# Fitting an antibody to an ArsR-type domain

The surface this antibody covers is built around a short loop between a helix and a strand, flanked by neighboring helices and dotted with acidic side chains. It belongs to a bacterial HTH ArsR-type domain-containing protein.

Target sequence: MCNSNDSDVKAKFIRGFADKTRLQILQCMMDGEKTVSEIVEITQGNQSNISQHLNCLKGCGIILGRQEGKYVHYSLRNKQIEQLLTMFDVVFREVQNAVASCDKNDACLSQKGENAHDR

Starting antibody Fv: VH: QVQLVQSGAEVKKPGSSVKVSCKASGGTSSIGMLSWVRQAPGQGLEYLGWIYSIIGISKYNEKFKGRVTITADKSTSTAYMELSSLRSEDTAVYYCARFSRYHPYDDEDFDYWGQGTMVTVSS VL: DVVMTQSPLSLPVTLGQPASISCRSSQSLQESDGYRDLYWFQQRPGQSPRRLIYKFSVPDSGVPDRFSGSGSGTDFTLKISRVEAEDVGVYYCMQRQNLRTTFGQGTKLEIK

Here is the predicted structure of the unmutated complex.
């Protein structure tokens, strides 16, 4: 029987990937390490926003940071994370039409903390 | 072991376009950043641009802005470089290259170059 | 863009003697990355370029120990301690700060 703590922690880990910007950032590191400036160059994103996502991904253990001089070089934690991202893409291609048109999924997501005015 | 295999030599007329292909073989799931470099006869190396196929983003040397287009087809592991409005000065060997970057979990850090594609622009 | 300037552009060398090739960047390569993003390539006649040195001074696997790189800031040097016949070709420095690549003009190394 699975420990409920394991499922809670696993769900938290999976939620670490569930953001459009984070997925794009992770994809920038598929061929090796990158600095924030390099990730900005590839994604055309906002540097402050990308730095915040990198801090979250590092805190969740999904990526590593290697200090070299005044810059941090970010990489995927290991080969298994790289393989997981590849498998996300493989599976996604099989179901992408259904996911894109799924009204039930959108309804479930919109019901949560996107409306942070619970008060 | 990754290999980059390019399409064959081409002879083109001024004003036309050329599209050179570069196919990665060796089964890597992470092609990474693929760059295009050219070399006119007796001249040095000149950078054209890169594509990051995973995201589908390309960047170009400003000298070639508006004439060069770099694309990729992930299903065939093939990248393409198209140069339009060809002139005699575009006669060159065109290379694709993958410059490796440090991987903390990968022991091999190699650069790979294609064999080159001769493009001759003449009337 | 960062301009890379090599000297000399032509380098005749007697077999067995040392050779030295200089490369100067138009701005410090240290400022962008906190490390030197400087490379050296060799192109033998009729062949594709081959990387010799990365991170300005680290030789690639299989590169003979007679090749060495040095430098700092804007000034970089490739040295061959004892030139052999197989070293004939053109040598390029390359920089790649922020994924924006530029090459030096090349230095043609010849015997004699």
């Amino acid at each position: 029987m699975c420990n409920s703590n394991d499922s809670d922690v696993k769900a938290k880990f999976i939620r670490g990937f569930a953001d459009k910007t984070r997925l794009q950032i992770l994809q920038c590191m598929m061929d090796g390490e990158k600095t924030v400036s390099e990730i900005v160059e590839i994604t055309q994103g906002n540097q402050s926003n990308i730095s915040q996502h990198l801090n979250c991904l590092k805190g969740c253990g999904i990526i590593l940071g290697r200090q070299e001089g005044k810059y941090v070089h970010y990489s995927l934690r290991n080969k298994q994370i790289e393989q997981l991202l590849t498998m996300f893409d493989v599976v996604f291609r099989e179901v992408q039409n259904a996911v894109a048109s799924c009204d039930k999924n959108d309804a479930c997501l919109s019901q949560k903390g996107e409306n942070a005015h619970d008060r | 072991q990754v290999q980059l295999v390019q399409s064959g030599a081409e002879v083109k007329k001024p004003g036309s376009s050329v599209k050179v292909s570069c196919k990665a073989s060796g089964g890597t799931s992470s092609i990474g950043m693929l760059s295009w470099v050219r070399q006119a006869p007796g001249q040095g190396l000149e950078y054209l641009g890169w594509i990051y196929s995973i995201i589908g983003i390309s960047k170009y040397n400003e000298k070639f802005k508006g004439r060069v287009t770099i694309t990729a087809d992930k299903s065939t592991s093939t990248a393409y470089m198209e140069l339009s409005s060809l002139r005699s000065e575009d006669t060159a060997v065109y290379y694709c290259a993958r410059f490796s970057r440090y991987h903390p979990y990968d022991d091999e850090d190699f650069d790979y170059w294609g064999q080159g594609t001769m493009v001759t622009v003449s009337s | 863009d960062v301009v890379m300037t090599q000297s000399p552009l032509s380098l005749p060398v007697t077999l067995g003697q040392p050779a030295s090739i200089s490369c100067r960047s138009s701005q410090s390569l240290q400022e962008s990355d906190g490390y030197r993003d400087l490379y050296w390539f060799q192109q033998r006649p009729g062949q594709s370029p081959r990387r010799l040195i990365y991170k300005f001074s680290v030789p690639d696997s299989g590169v003979p120990d007679r090749f060495s790189g040095s430098g700092s800031g804007t000034d970089f040097t490739l040295k061959i301690s004892r030139v052999e016949a197989e070293d004939v070709g053109v040598y390029y420095c390359m920089q790649r700060q922020n994924l924006r690549t530029t090459f030096g003009q090349g230095t043609k190394l010849e015997i004699k």

All structures and binding effects here are computed, not measured. Antibody residues carry HC or LC for heavy or light chain, and residues without a prefix are the target's. Numbering runs sequentially along each chain, without an antibody scheme. Each round starts from the best design so far, the working design.

## 1. HC Y102N and HC Y105G

Does the antibody bind better with HC Y102N and HC Y105G? No, it is predicted to bind worse.

HC Y102 lies against E33, and their backbones share a hydrogen bond. HC Y105, also in CDR-H3, touches L76, N78 and K79 and hydrogen-bonds to E82. Losing both rings probably strips away useful surface, but the variant cannot be placed reliably, and neither swap can be blamed alone.

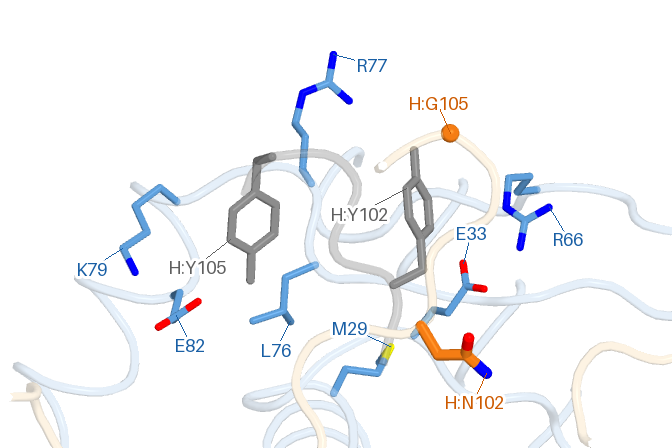
HC Y102N and HC Y105G laid onto the earlier pose near E33, L76, K79 and E82, with old side chains gray, new ones orange and target residues blue. In every panel, a dashed line is a polar contact in that particular model; the description keeps to bonds found in a majority of the models.

## 2. HC G32F

Does the HC G32F variant bind more tightly than the working design? No, predicted binding is essentially unchanged.

This CDR-H1 glycine only grazes D31, whereas phenylalanine rests on both M30 and D31. Next door, however, HC M33 loses its backbone hydrogen bond to D31, which may cancel the gain. Glycine stays.

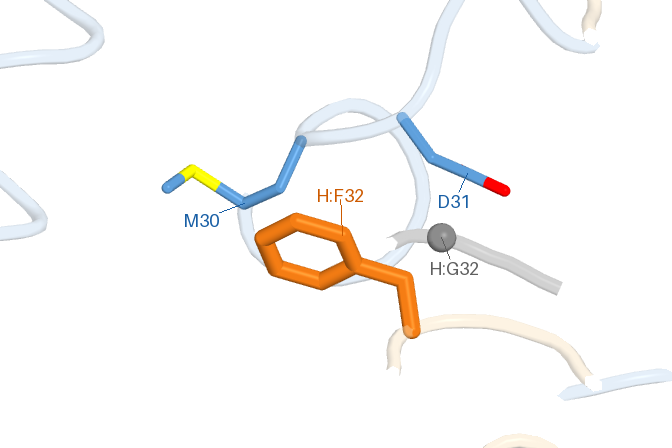
HC G32F beside target M30 and D31.

## 3. HC Y105L

Is HC Y105L a swap I'd regret ordering? Not really; modelled binding is about the same.

Leucine still touches N78, K79 and E82, but gives up L76 and the hydrogen bond to E82. HC H103 bonds to E82 instead, releasing the G32 backbone. The tyrosine seems replaceable, though with nothing gained it stays.

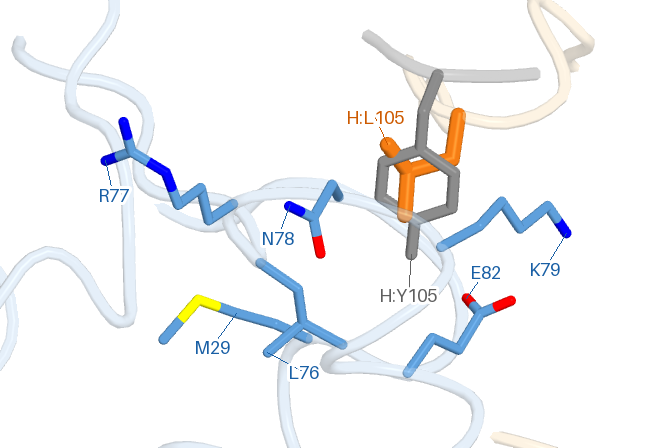
HC Y105L among target L76, N78, K79 and E82.

## 4. HC H103D

Does HC H103D improve binding? No, the prediction is far worse.

The histidine sits against D31 and G32 and hydrogen-bonds to their backbones. Aspartate cannot normally donate such bonds, and it brings negative charge close to D31, E33 and E82. That explanation is an inference, since the variant's position on the target is uncertain.

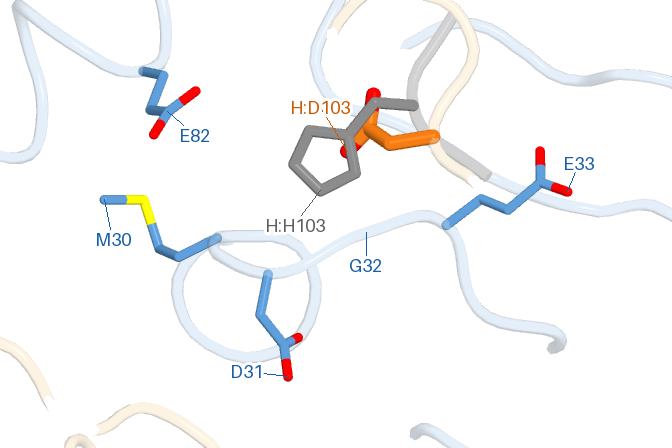
HC H103D near target D31, G32, E33 and E82.

## 5. HC Y52W

Does HC Y52W give a tighter grip than the working design has? No, computed binding hardly moves.

This CDR-H2 tyrosine touches Q27, C28, D31 and I42, with hydrogen bonds to the first three. Tryptophan keeps the packing and adds K34 but loses those bonds, while HC R101 gains a backbone bond to D31. The trade appears even, and the starting design stands.

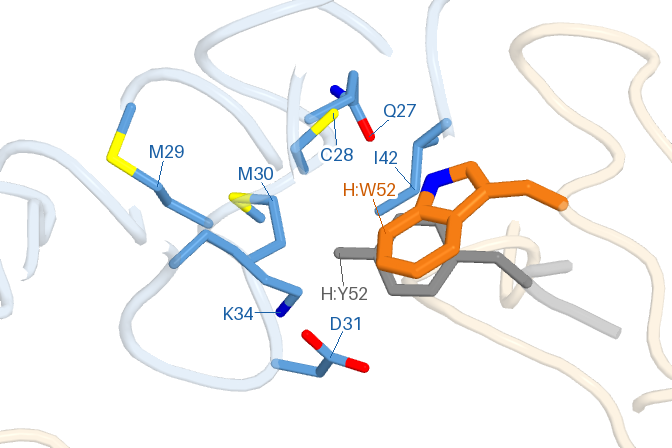
HC Y52W among target Q27, C28, D31, K34 and I42.

## 6. HC I54L and HC I57T

Would I regret ordering HC I54L with HC I57T? No, predicted binding improves greatly, and both swaps enter the working design.

HC L54 touches Q27 and M30, as the isoleucine does. The visible change lies further along CDR-H2: where HC I57 only brushes I42, threonine settles against I42 and Q44 and hydrogen-bonds to the I42 backbone. HC I55 also gains contact with Q24 and I42, and LC L99 with E41.

I42 lies near the end of a helix, where backbone carbonyls are often free to accept a bond from a hydroxyl. That makes threonine a plausible contributor, although this round cannot separate the two swaps.

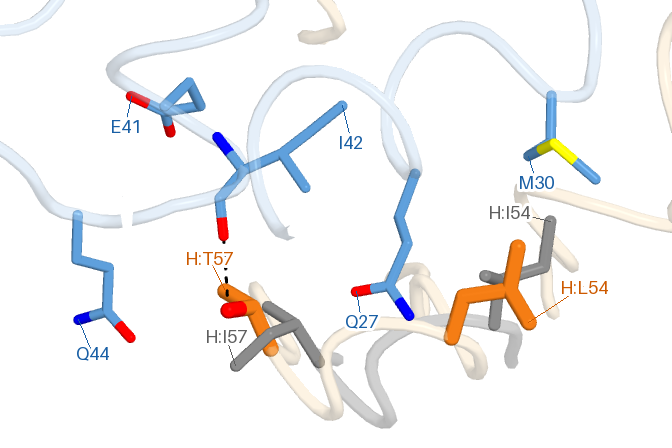
HC I54L and HC I57T with target Q27, M30, I42 and Q44.

## 7. LC R100Y

Does the antibody bind better with LC R100Y? No, binding is expected to weaken.

The CDR-L3 arginine forms a salt bridge with E41, while tyrosine finds no lasting contact. A long, positive side chain seems better suited to reaching this glutamate.

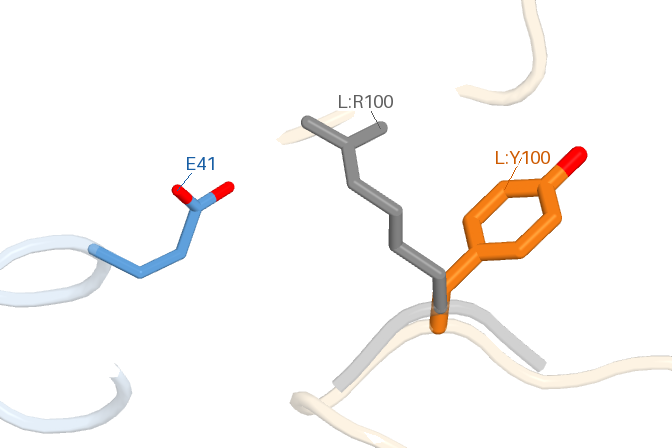
LC R100Y beside target E41.

## 8. HC G32F and LC D33Y

Does a variant with HC G32F and LC D33Y bind more tightly than the working design? No, the prediction is about level.

HC F32 again meets M30 and D31 while the HC M33 hydrogen bond disappears. In CDR-L1, LC Y33 rests on E68, replacing an aspartate close to that like charge, and LC R36 gains a salt bridge to E38. The contacts look attractive but bring no net benefit, so neither swap is kept.

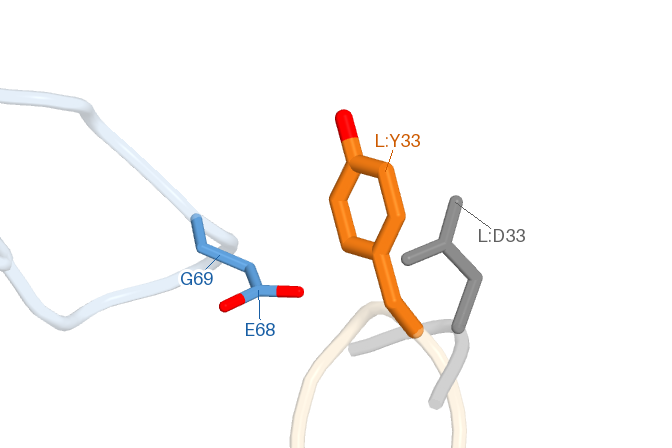
LC D33Y near target E68 and G69.

## 9. HC R101Y and LC R36I

Are HC R101Y and LC R36I a pair I'd regret ordering? Probably; modelled binding gets much worse.

HC R101, in CDR-H3, forms a salt bridge with E38 but lies against positively charged K34. Tyrosine instead covers D31, G32 and K34 and bonds backbone to backbone with D31. LC R36 skims H73, while isoleucine there makes no stable contact.

Elsewhere, HC M33, HC Y52 and HC L54 lose their packing against I42, Q27 and M30 respectively. The ring may push these loops away, or the LC arginine may matter more than it appears to.

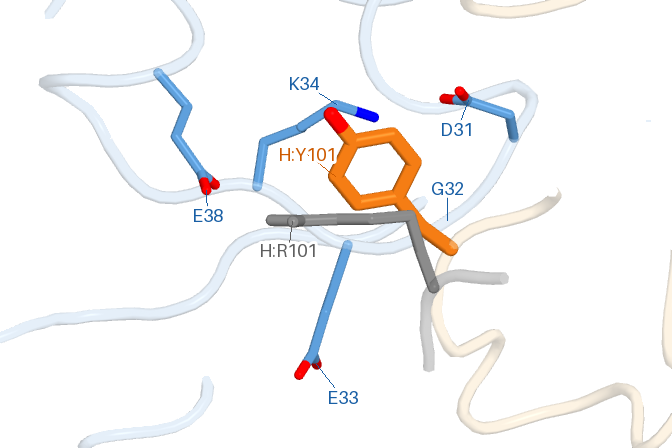
HC R101Y with target D31, G32, E33, K34 and E38.

## 10. HC R101N

Does the antibody bind better with HC R101N? Yes, it is predicted to, and the swap joins the working design.

Asparagine gives up the E38 salt bridge but removes the positive charge beside K34. It tucks against G32 and hydrogen-bonds to the E33 backbone, while its own backbone pairs with that of D31. LC R36 now touches and hydrogen-bonds to E33 as well, and HC I31 reaches M30, although some contacts with Q27 and I42 slip.

A compact, neutral, polar residue apparently suits this loop. Losing the salt bridge is therefore unlikely to explain round 9 by itself.

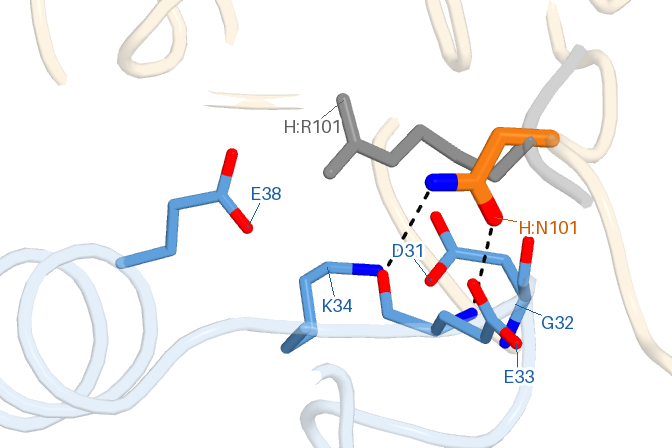
HC R101N alongside target D31, G32, E33, K34 and E38.

## 11. LC D37W

Does the LC D37W variant hold the target more tightly? No; computed binding is weaker.

This CDR-L1 aspartate sits near E38, a seemingly unfavorable pairing. Tryptophan only grazes E38 and H73, however, and both HC N101 and LC R36 lose their hydrogen bonds to E33. New contacts with Q27, E41 and I42 apparently fail to compensate. The aspartate may help position its neighbors.

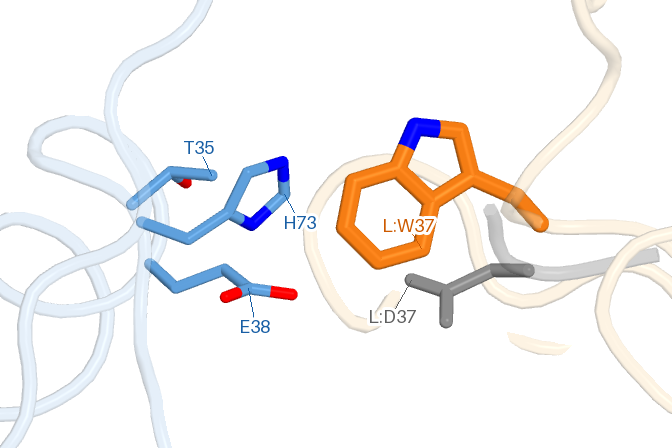
LC D37W near target T35, E38 and H73, with the old antibody laid onto the new pose.

## 12. HC T57I

Would I regret ordering HC T57I? Probably; predicted binding falls sharply.

Isoleucine still touches I42 and Q44 but has no hydroxyl for the I42 backbone. HC N101 also loses its bond to E33, while HC H103 gains contacts with D31 and G32. Because HC L54 remains, this reversal isolates the threonine and suggests that its hydrogen bond supplies something packing cannot.

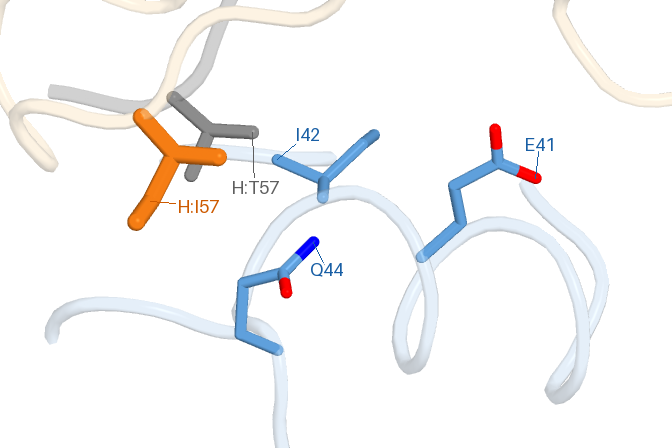
HC T57I beside target E41, I42 and Q44.

## 13. LC D37N

Is binding better with LC D37N? No, it is modelled as worse.

Asparagine removes the negative charge near E38 with little change in shape, yet makes no persistent target contact. HC N101 loses its bonds to D31 and E33, even as contacts with Q27 and I42 return. Two very different replacements now disturb the same region, suggesting an indirect role for the aspartate.

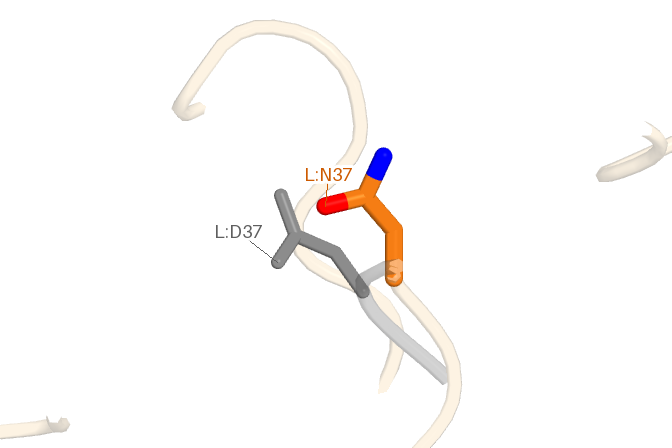
LC D37N with the old antibody laid onto the new pose and no target residue close enough to draw.

## 14. HC K59H

Does the HC K59H variant bind more tightly than the working design? No, expected binding is essentially the same.

By now this CDR-H2 lysine only brushes E41 and Q44, and histidine just reaches E41. HC W50 loses contact with I42 at no evident cost. The position looks peripheral, and lysine stays.

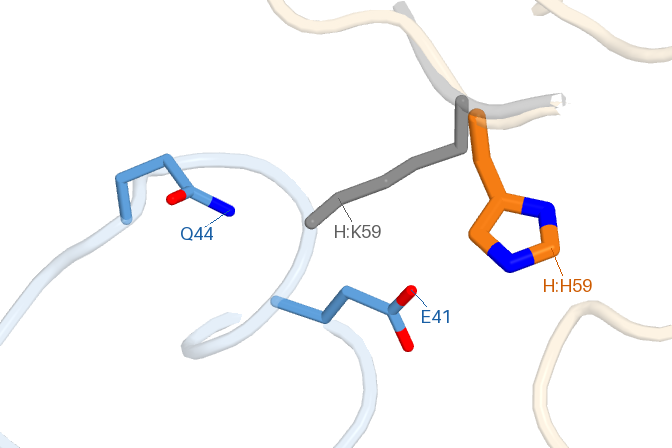
HC K59H near target E41 and Q44.

## The resulting design

The best design overall carries HC I54L, HC I57T and HC R101N. It is predicted to bind far better than the start, with moderate confidence in the modelled interface.

Final sequence: VH: QVQLVQSGAEVKKPGSSVKVSCKASGGTSSIGMLSWVRQAPGQGLEYLGWIYSLIGTSKYNEKFKGRVTITADKSTSTAYMELSSLRSEDTAVYYCARFSNYHPYDDEDFDYWGQGTMVTVSS VL: DVVMTQSPLSLPVTLGQPASISCRSSQSLQESDGYRDLYWFQQRPGQSPRRLIYKFSVPDSGVPDRFSGSGSGTDFTLKISRVEAEDVGVYYCMQRQNLRTTFGQGTKLEIK

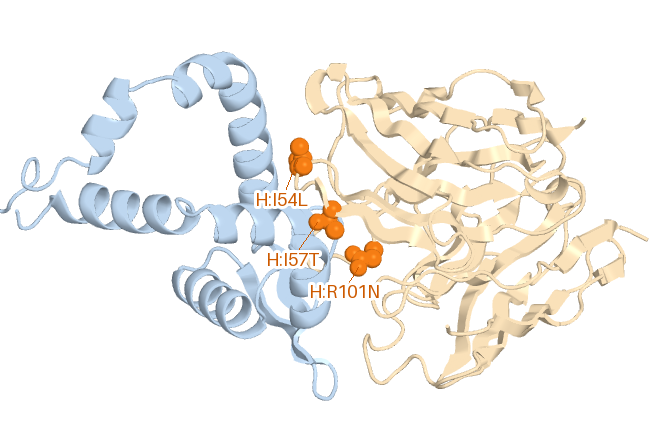
The whole final complex, with the target pale blue, the antibody pale orange and the side chains changed from the start as orange spheres.

## What this target wants

The predictions favor hydrogen bonds to the target's backbone in two places. At I42, they favor the small hydroxyl-bearing HC T57, with HC W50, HC Y52, HC I55 and LC L99 supplying hydrophobic packing. Along D31 to E33, they favor the compact, neutral HC N101, supported by HC Y102, HC H103 and LC R36. The separate value of HC L54 is untested.

They also favor keeping arginine at LC 100 and aspartate at LC 37, despite the latter's closeness to E38. They disfavor an acid at HC 103, isoleucine at HC 57, removing both rings at HC 102 and HC 105, and combining HC R101Y with LC R36I. Larger rings at HC 32 or HC 52 are tolerated, but where extra packing replaces a hydrogen bond, predicted binding gains nothing.